Refining a nanobody against a YopX domain protein from Gemella

The target was a YopX domain-containing protein from the bacterium Gemella, and the sequence used may represent only one domain of it. The site combined several strands with neighbouring loops and short helical stretches. The binder was a nanobody of 119 residues, numbered sequentially along its chain rather than by an antibody scheme. All structures and binding outcomes described here were computed predictions, not measurements.

Target sequence: MKYRAWLTNKFMMVNVDKVHFDTGVISYHTGIAAPKRSKCYKLMKSTGEYDSNGDEIYEGDILTDEGSFNHESWDYGIVECDDEEEFYINWKLEDYYEPLVNSDNYVIAGNVYKDSYLLEE

Starting nanobody: QVQLVESGGGLVQAGGSLRLSCTASGRSLDTYSVAWFRQAPGKEREFLATVNLLTGYTYYMDSVKGRFTISRDKGKNTVYLQMDSLKPEDTAVYYCTAQRPASTEYEYWGQGTQVTVSS

The two are predicted to dock like this:
């Protein structure tokens, strides 16, 4: 399982090298530096699905379709994971959920951690 | 590859204004987030503001909100930082940087432009 993490004490995204489930610690690295560890994070699971640009979609990603770019307001969907490890899109303007399928119809606009400002009204 | 070049820095008196430019070459910034950072001597690099060019949304840190404004010229592949009501504590090297919305890290950085605000 691949993960990204938002480091809550550093306000930065990292790619996770290892999750130590027994201690709740993650290992990550930046550039070529030695691995670092953190307990202050929010995990984003990989969905195994890809957007229209070929970028891998993670839990907490913000999706939109390309048509939304030309509207006064845009609809966006947050990628969420249920208790059964199934991924859904929570569409905010239309206020409904759907399974994460046909993901190449969408584009990643950001994620709920590094781009939280996208979610403000 | 994207290459970023900052310009527009210089010496200005307190209360004055400057406009910084961040011009990209190699490819369009149309789907990138562009951010401004600064670094004063002896201090860590500080995030100031960003624009998500895919959505048009902007965000500013409280320290610069109301004084700094991001804008863009799509035809010139350029993002601007308008800095008003400058203070001596705004003295720093200013950097622009860009990342794709799906990326974890800022991928491209400019060389920086010096801003010096005198009393």

The nanobody initially engaged the site through two loops. In CDR2, Thr50, Tyr57 and Tyr59 gathered around the target's Tyr117, while Asn52, Leu54 and Thr55 reached toward its Ala109, Phe69, Trp74 and Leu118. CDR3 lay against the target's Arg4, Met13, Asn15, Asp55, Ile108 and Ala109. Each step made one or two swaps in the nanobody and was compared with the incumbent, the best design up to that point.

The first step, Ala102Lys in CDR3, made the modelled interaction far weaker. Alanine had nestled against the target's Asp55 and Ile108, with its backbone hydrogen-bonded to Arg4. The variant had no reliable pose, so its contacts were unknown, but a long, charged side chain probably needed more room than this spot offered.

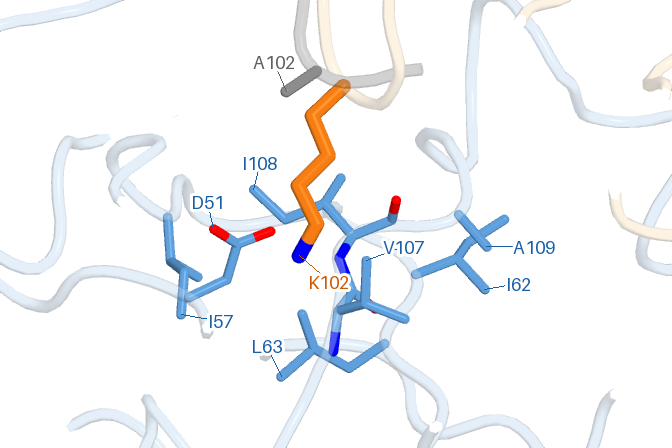
Ala102Lys laid onto the earlier design's pose near target Val107, Ile108 and Ala109, with the old side chain gray, the new one orange and target residues blue. Here and below, any dashes link polar atoms that lie close in one sampled model; the text follows the consensus of the predictions, so the two can differ.

Thr50Leu, in CDR2, was expected to reduce affinity. Threonine had rested on the target's Tyr117, and with leucine the complex could not be placed with confidence. Leucine can pack well on an aromatic ring, but its extra length may have been awkward here. The starting design remained the incumbent.

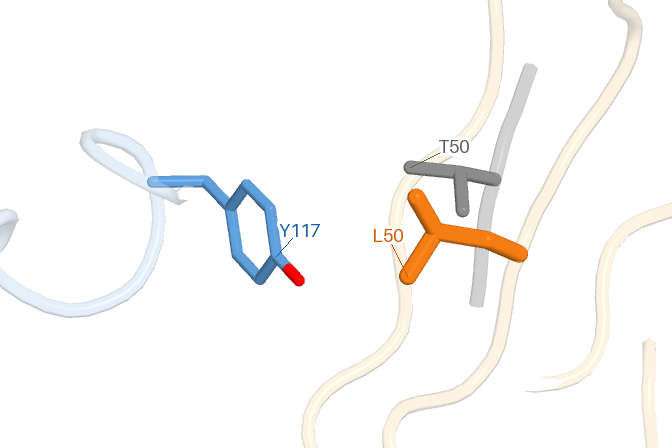
Thr50Leu beside target Tyr117.

With Arg100Gln in CDR3, the modelled interaction became much weaker. Arginine had formed a salt bridge with the target's Asp55. Glutamine can donate hydrogen bonds but is shorter and uncharged, which plausibly explained why no dependable binding arrangement emerged.

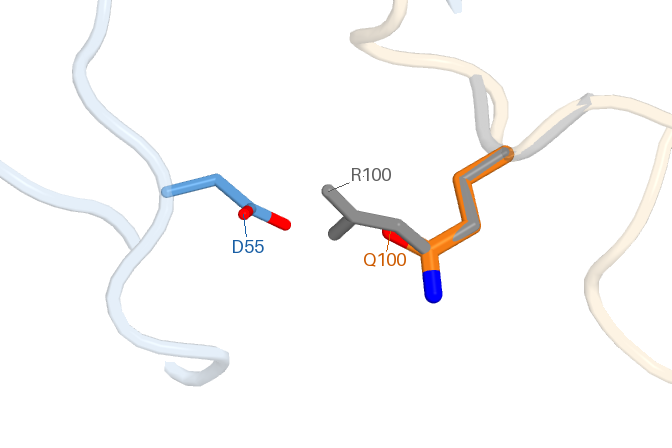
Arg100Gln laid onto the earlier design's pose, with target Asp55.

Further along CDR3, Thr104Tyr weakened the modelled interaction. The compact threonine had sat against the target's Arg4, Met13 and Asn15. Tyrosine left the pose uncertain, perhaps because its ring was too large to fit among them.

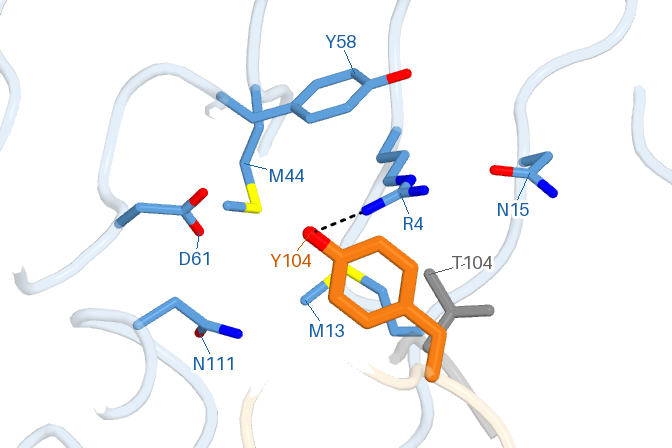
Thr104Tyr with target Arg4, Met13, Asn15 and surrounding residues.

Next came Asn52Lys in CDR2, which was predicted to reduce affinity. Asparagine had made a hydrogen bond to the backbone of the target's Ala109. Such bonds depend on distance and angle, and the longer, more flexible lysine probably could not reproduce them. Its own contacts could not be established.

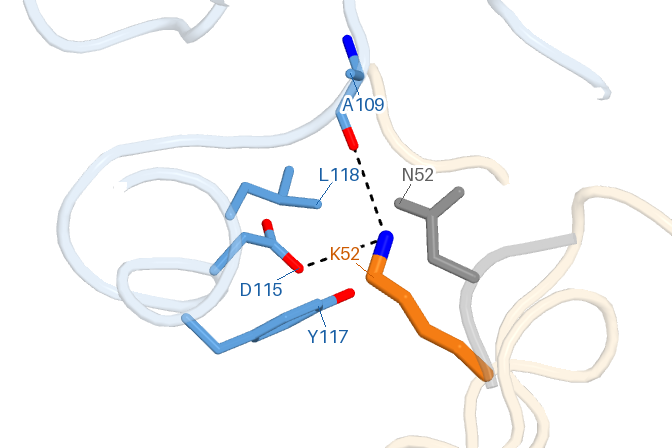
Asn52Lys near target Ala109, Asp115, Tyr117 and Leu118.

The following step paired Asn52Tyr with Tyr59Phe, and the modelled interaction weakened sharply, leaving no trustworthy pose. One swap removed the amide that had bonded to the target's Ala109, and the other took the hydroxyl off a ring that had leaned on its Tyr117. The lysine result made position 52 a suspect, but the two effects could not be separated.

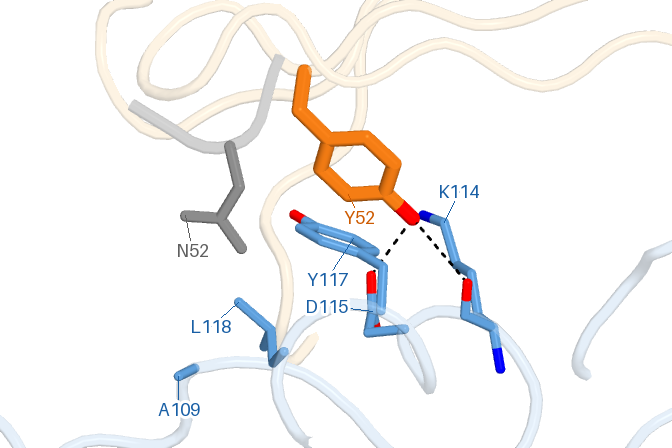
Asn52Tyr near target Ala109, Lys114, Asp115, Tyr117 and Leu118.

Thr104Val was expected to enhance affinity, and this variant became the incumbent. Valine kept threonine's contacts with the target's Arg4, Met13 and Asn15 and added Val14, although the nanobody's Thr55 lost touch with target Leu118. Valine has nearly the same shape as threonine, with a methyl in place of the hydroxyl. The patch therefore seemed to prefer a more hydrophobic group of the same size.

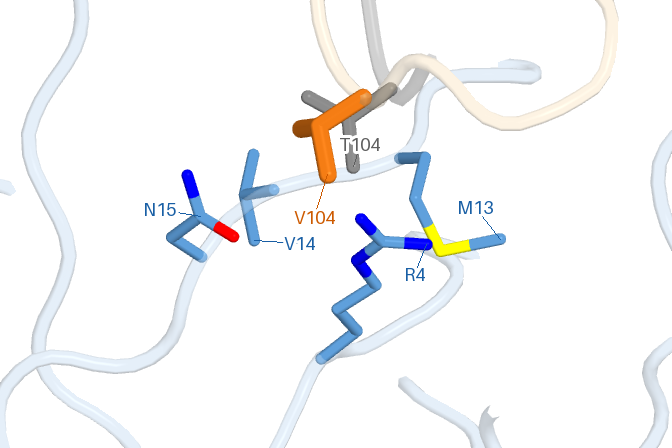
Thr104Val against target Arg4, Met13, Val14 and Asn15.

On this new background, Glu105His in CDR3 made the modelled interaction far weaker. Glutamate had only grazed the target's Gly31, and the histidine variant had no reliable pose. So marginal a contact did not explain so large a loss.

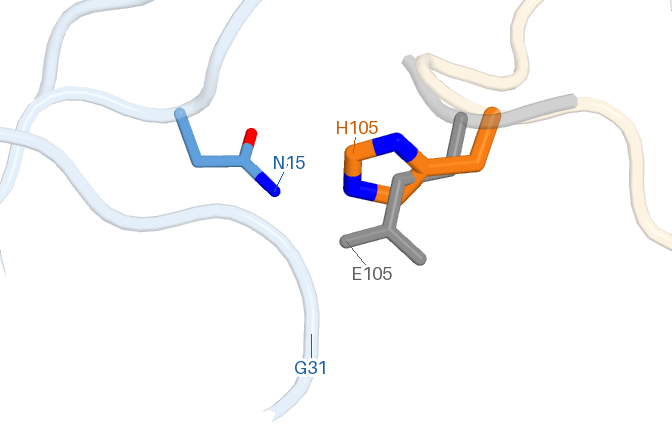
Glu105His near target Asn15 and Gly31.

Arg100Thr was expected to reduce affinity greatly. Threonine had neither the reach nor the charge to replace arginine's salt bridge to the target's Asp55, and the placement of the nanobody again became uncertain.

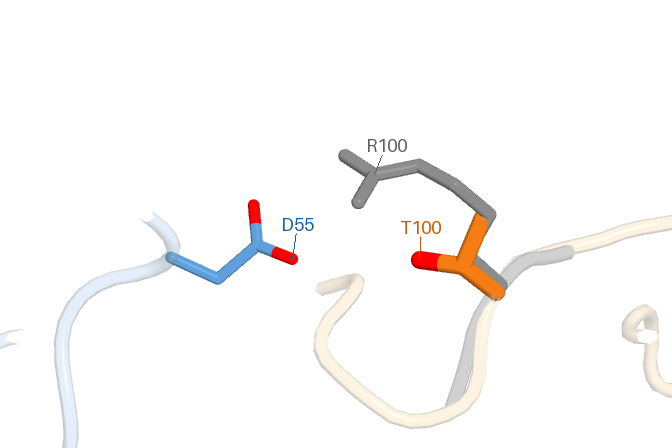
Arg100Thr with target Asp55.

Combining Thr55Tyr with Ala102Pro produced a much weaker modelled interaction and no settled pose. Tyrosine added bulk where threonine had touched the target's Trp74. Proline, which restricts the backbone and lacks an amide hydrogen, may have disturbed the backbone bond from position 102 to target Arg4. Either swap could have been responsible.

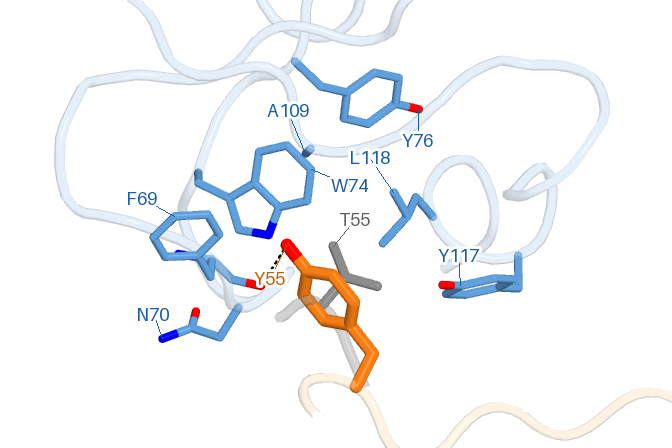
Thr55Tyr among target Phe69, Trp74, Tyr76, Leu118 and their neighbours.

A large drop in predicted affinity followed Arg100Trp. Tryptophan is big, like arginine, but offers no positive charge to the target's Asp55, and it gave no convincing pose. Size alone apparently could not stand in for the salt bridge.

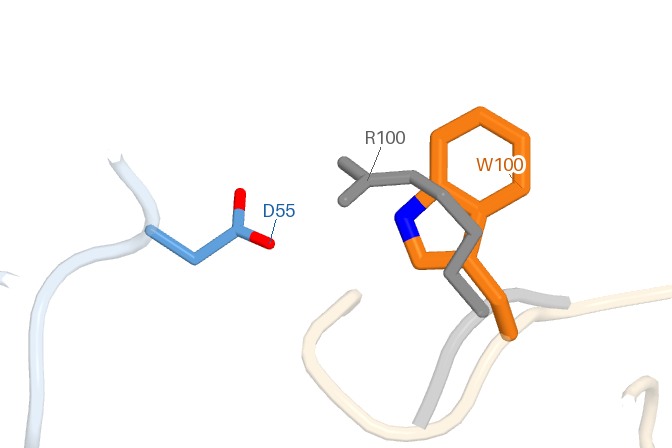
Arg100Trp with target Asp55.

Thr55Phe and Val104Leu, made together, weakened the modelled interaction. Both enlarged a compact side chain, the first beside the target's Trp74 and the second on its patch around Met13. Crowding was a reasonable guess, but the pose was unresolved and neither swap was tested alone.

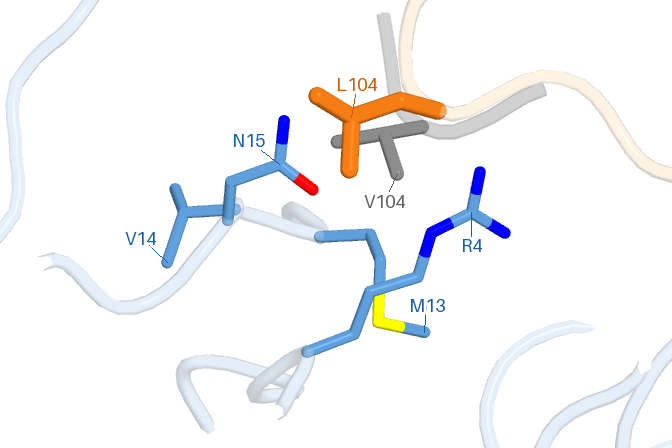
Val104Leu near target Arg4, Met13, Val14 and Asn15.

The pair Val104Gly and Tyr106Lys, both in CDR3, was expected to reduce affinity severely. Glycine removed the side chain that had covered the Met13 patch, while lysine put a positive charge where tyrosine had brushed the target's Lys114. Lost packing, a looser loop or repulsion might each have contributed, and no dependable pose was available to distinguish them.

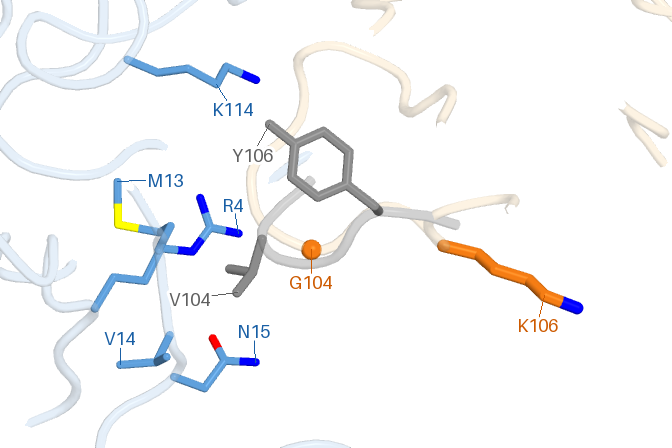
Val104Gly and Tyr106Lys laid onto the earlier design's pose, with target Arg4, Met13, Val14, Asn15 and Lys114.

With Gln99Leu in CDR3, the modelled interaction got weaker. Glutamine had hydrogen-bonded to the target's Lys114, whereas leucine could only lie against it. The nanobody's Asn52 gained contact with target Tyr117 and its Thr55 regained Leu118, but these did not compensate. A polar group may have been the better neighbour for the lysine.

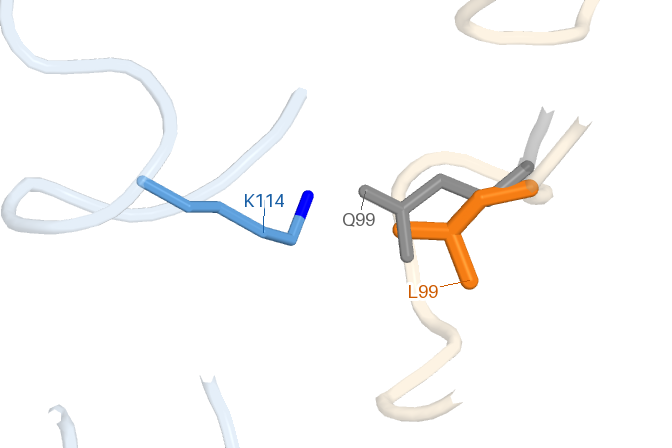
Gln99Leu beside target Lys114.

Val104Glu was predicted to reduce affinity by a wide margin, and the pose became unreliable. The target's Arg4 might have seemed a natural partner for an acid, but valine had also packed against Met13, Val14 and Asn15. A longer, charged side chain was probably ill suited to that close fit.

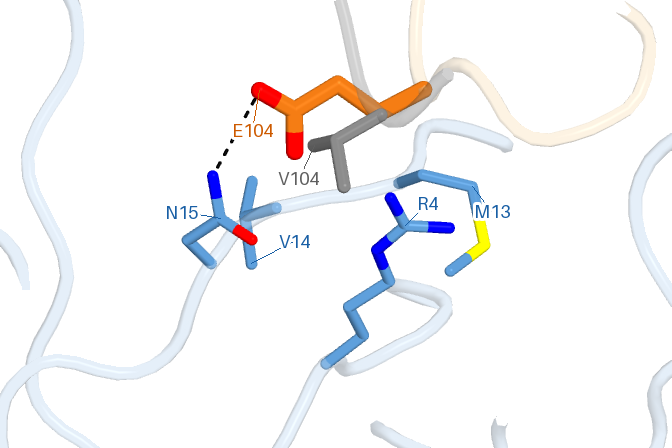
Val104Glu near target Arg4, Met13, Val14 and Asn15.

The next step joined Ser33Thr in CDR1 with Tyr57Lys in CDR2, and the modelled interaction got stronger. Position 33 stayed peripheral, trading a glancing contact with the target's Lys114 for one with Tyr117. Lys57 preserved tyrosine's packing on target Tyr117 and Leu118 and added a hydrogen bond to the backbone of Glu120, consistent with lysine's long hydrocarbon stem and polar tip. The nanobody's Asn52 also picked up Tyr117 and Leu118, and its Thr55 regained Leu118. Gln99 lost its bond to target Lys114, so that bond was evidently not indispensable. Neither swap could be credited alone, and both passed into the new incumbent.

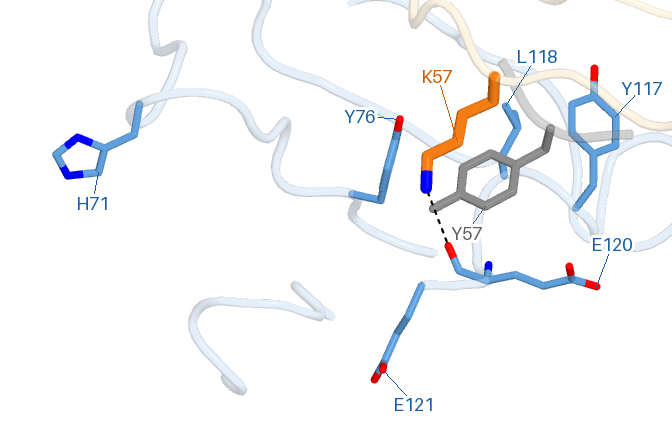
Tyr57Lys with target Tyr117, Leu118, Glu120 and nearby residues.

Thr55Val in CDR2 was expected to enhance affinity and was carried forward. In the preceding incumbent, threonine had touched the target's Leu118, whereas valine packed on Trp74. As at position 104, a methyl replaced a hydroxyl with little change in size, which probably suited the nonpolar face of the tryptophan.

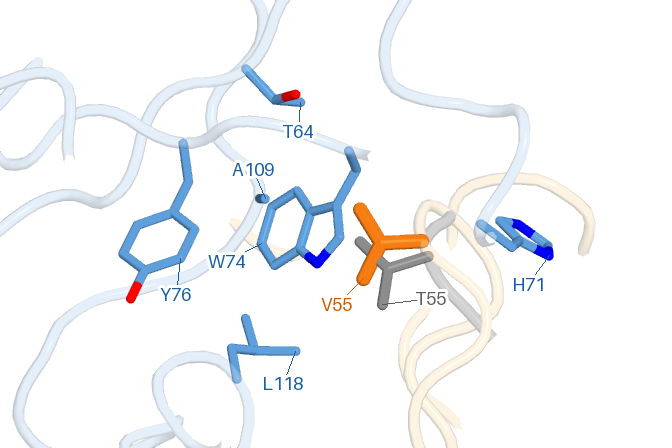
Thr55Val near target Trp74, Tyr76, Ala109 and Leu118.

Ala102Glu weakened the modelled interaction. The backbone bond to the target's Arg4 survived, as did the packing on Asp55 and Ile108, but the new carboxylate sat close to that of Asp55. Repulsion was the likely cost, though the earlier lysine result suggested that reversing the charge was no remedy.

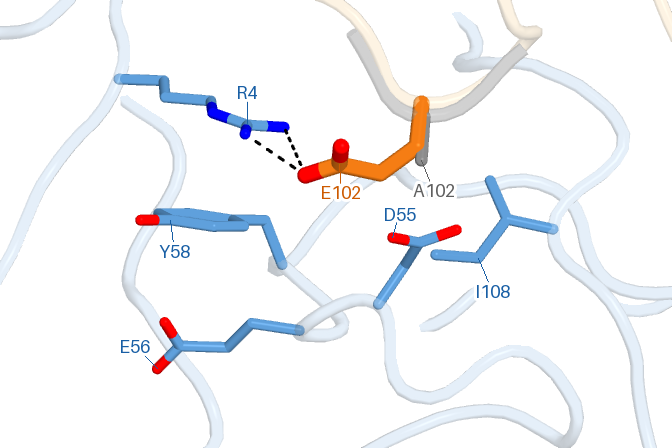
Ala102Glu near target Arg4, Asp55, Glu56, Tyr58 and Ile108.

Together, Tyr59Trp and Arg100Asp were expected to reduce affinity. Tryptophan still rested on the target's Tyr117, while aspartate turned the salt bridge with its Asp55 into a meeting of like charges, the more obvious liability. The drop was smaller than with neutral residues at position 100, but the background and the second swap differed, and the contacts did not explain the gap.

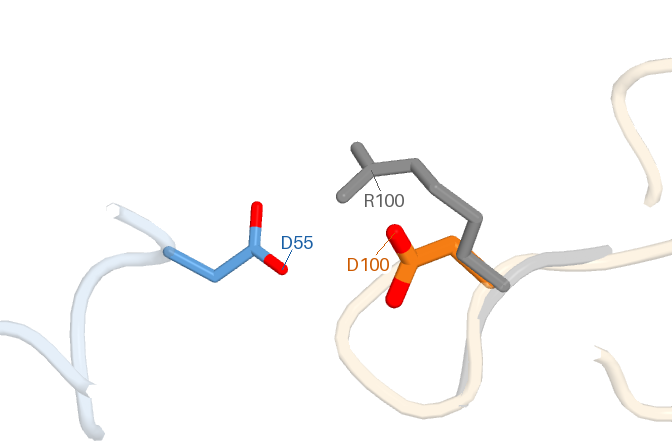
Arg100Asp with target Asp55.

The best design overall carried Ser33Thr, Thr55Val, Tyr57Lys and Thr104Val. Its modelled interaction was far stronger than that of the starting nanobody, and its interface was predicted with confidence. In this structure, Lys57 packed on the target's Trp74, Tyr117 and Leu118, but its hydrogen bond to Glu120 was no longer seen.

Final nanobody: QVQLVESGGGLVQAGGSLRLSCTASGRSLDTYTVAWFRQAPGKEREFLATVNLLVGKTYYMDSVKGRFTISRDKGKNTVYLQMDSLKPEDTAVYYCTAQRPASVEYEYWGQGTQVTVSS

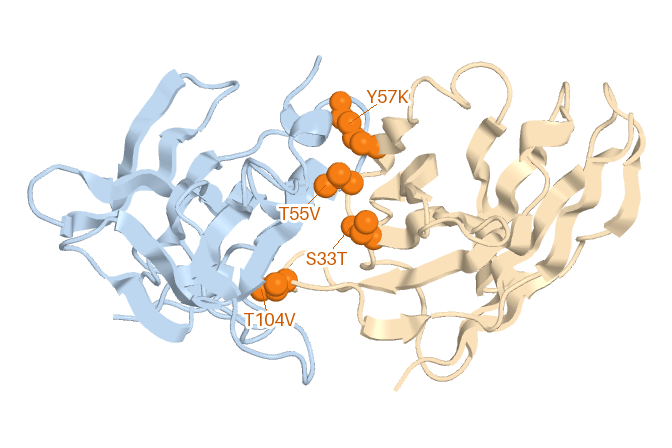
The whole final complex, with the target pale blue, the nanobody pale orange and side chains that differ from the start shown as orange spheres.

In CDR3, the predictions favored arginine at position 100 to pair with the target's Asp55, a small alanine at 102 against its Ile108, and a compact, hydrophobic valine at 104 on its Arg4, Met13, Val14 and Asn15. They also favored retaining the nanobody's Gln99 and Glu105. In CDR2, they favored asparagine at 52 for the backbone of target Ala109, valine at 55 against Trp74, and threonine at 50 beside Tyr117. Lysine at 57 was favored in combination with Thr33, while Leu54 and Tyr59 completed the packing without being tested singly.

The predictions argued against giving up the salt bridge, placing acids beside the target's Asp55, or putting longer side chains at nanobody positions 50, 52, 102 and 104. Aromatic rings at 55 also fared poorly, though only in paired swaps. The clearest modelled gains came from keeping a side chain's shape and making it less polar where it already lay against the target.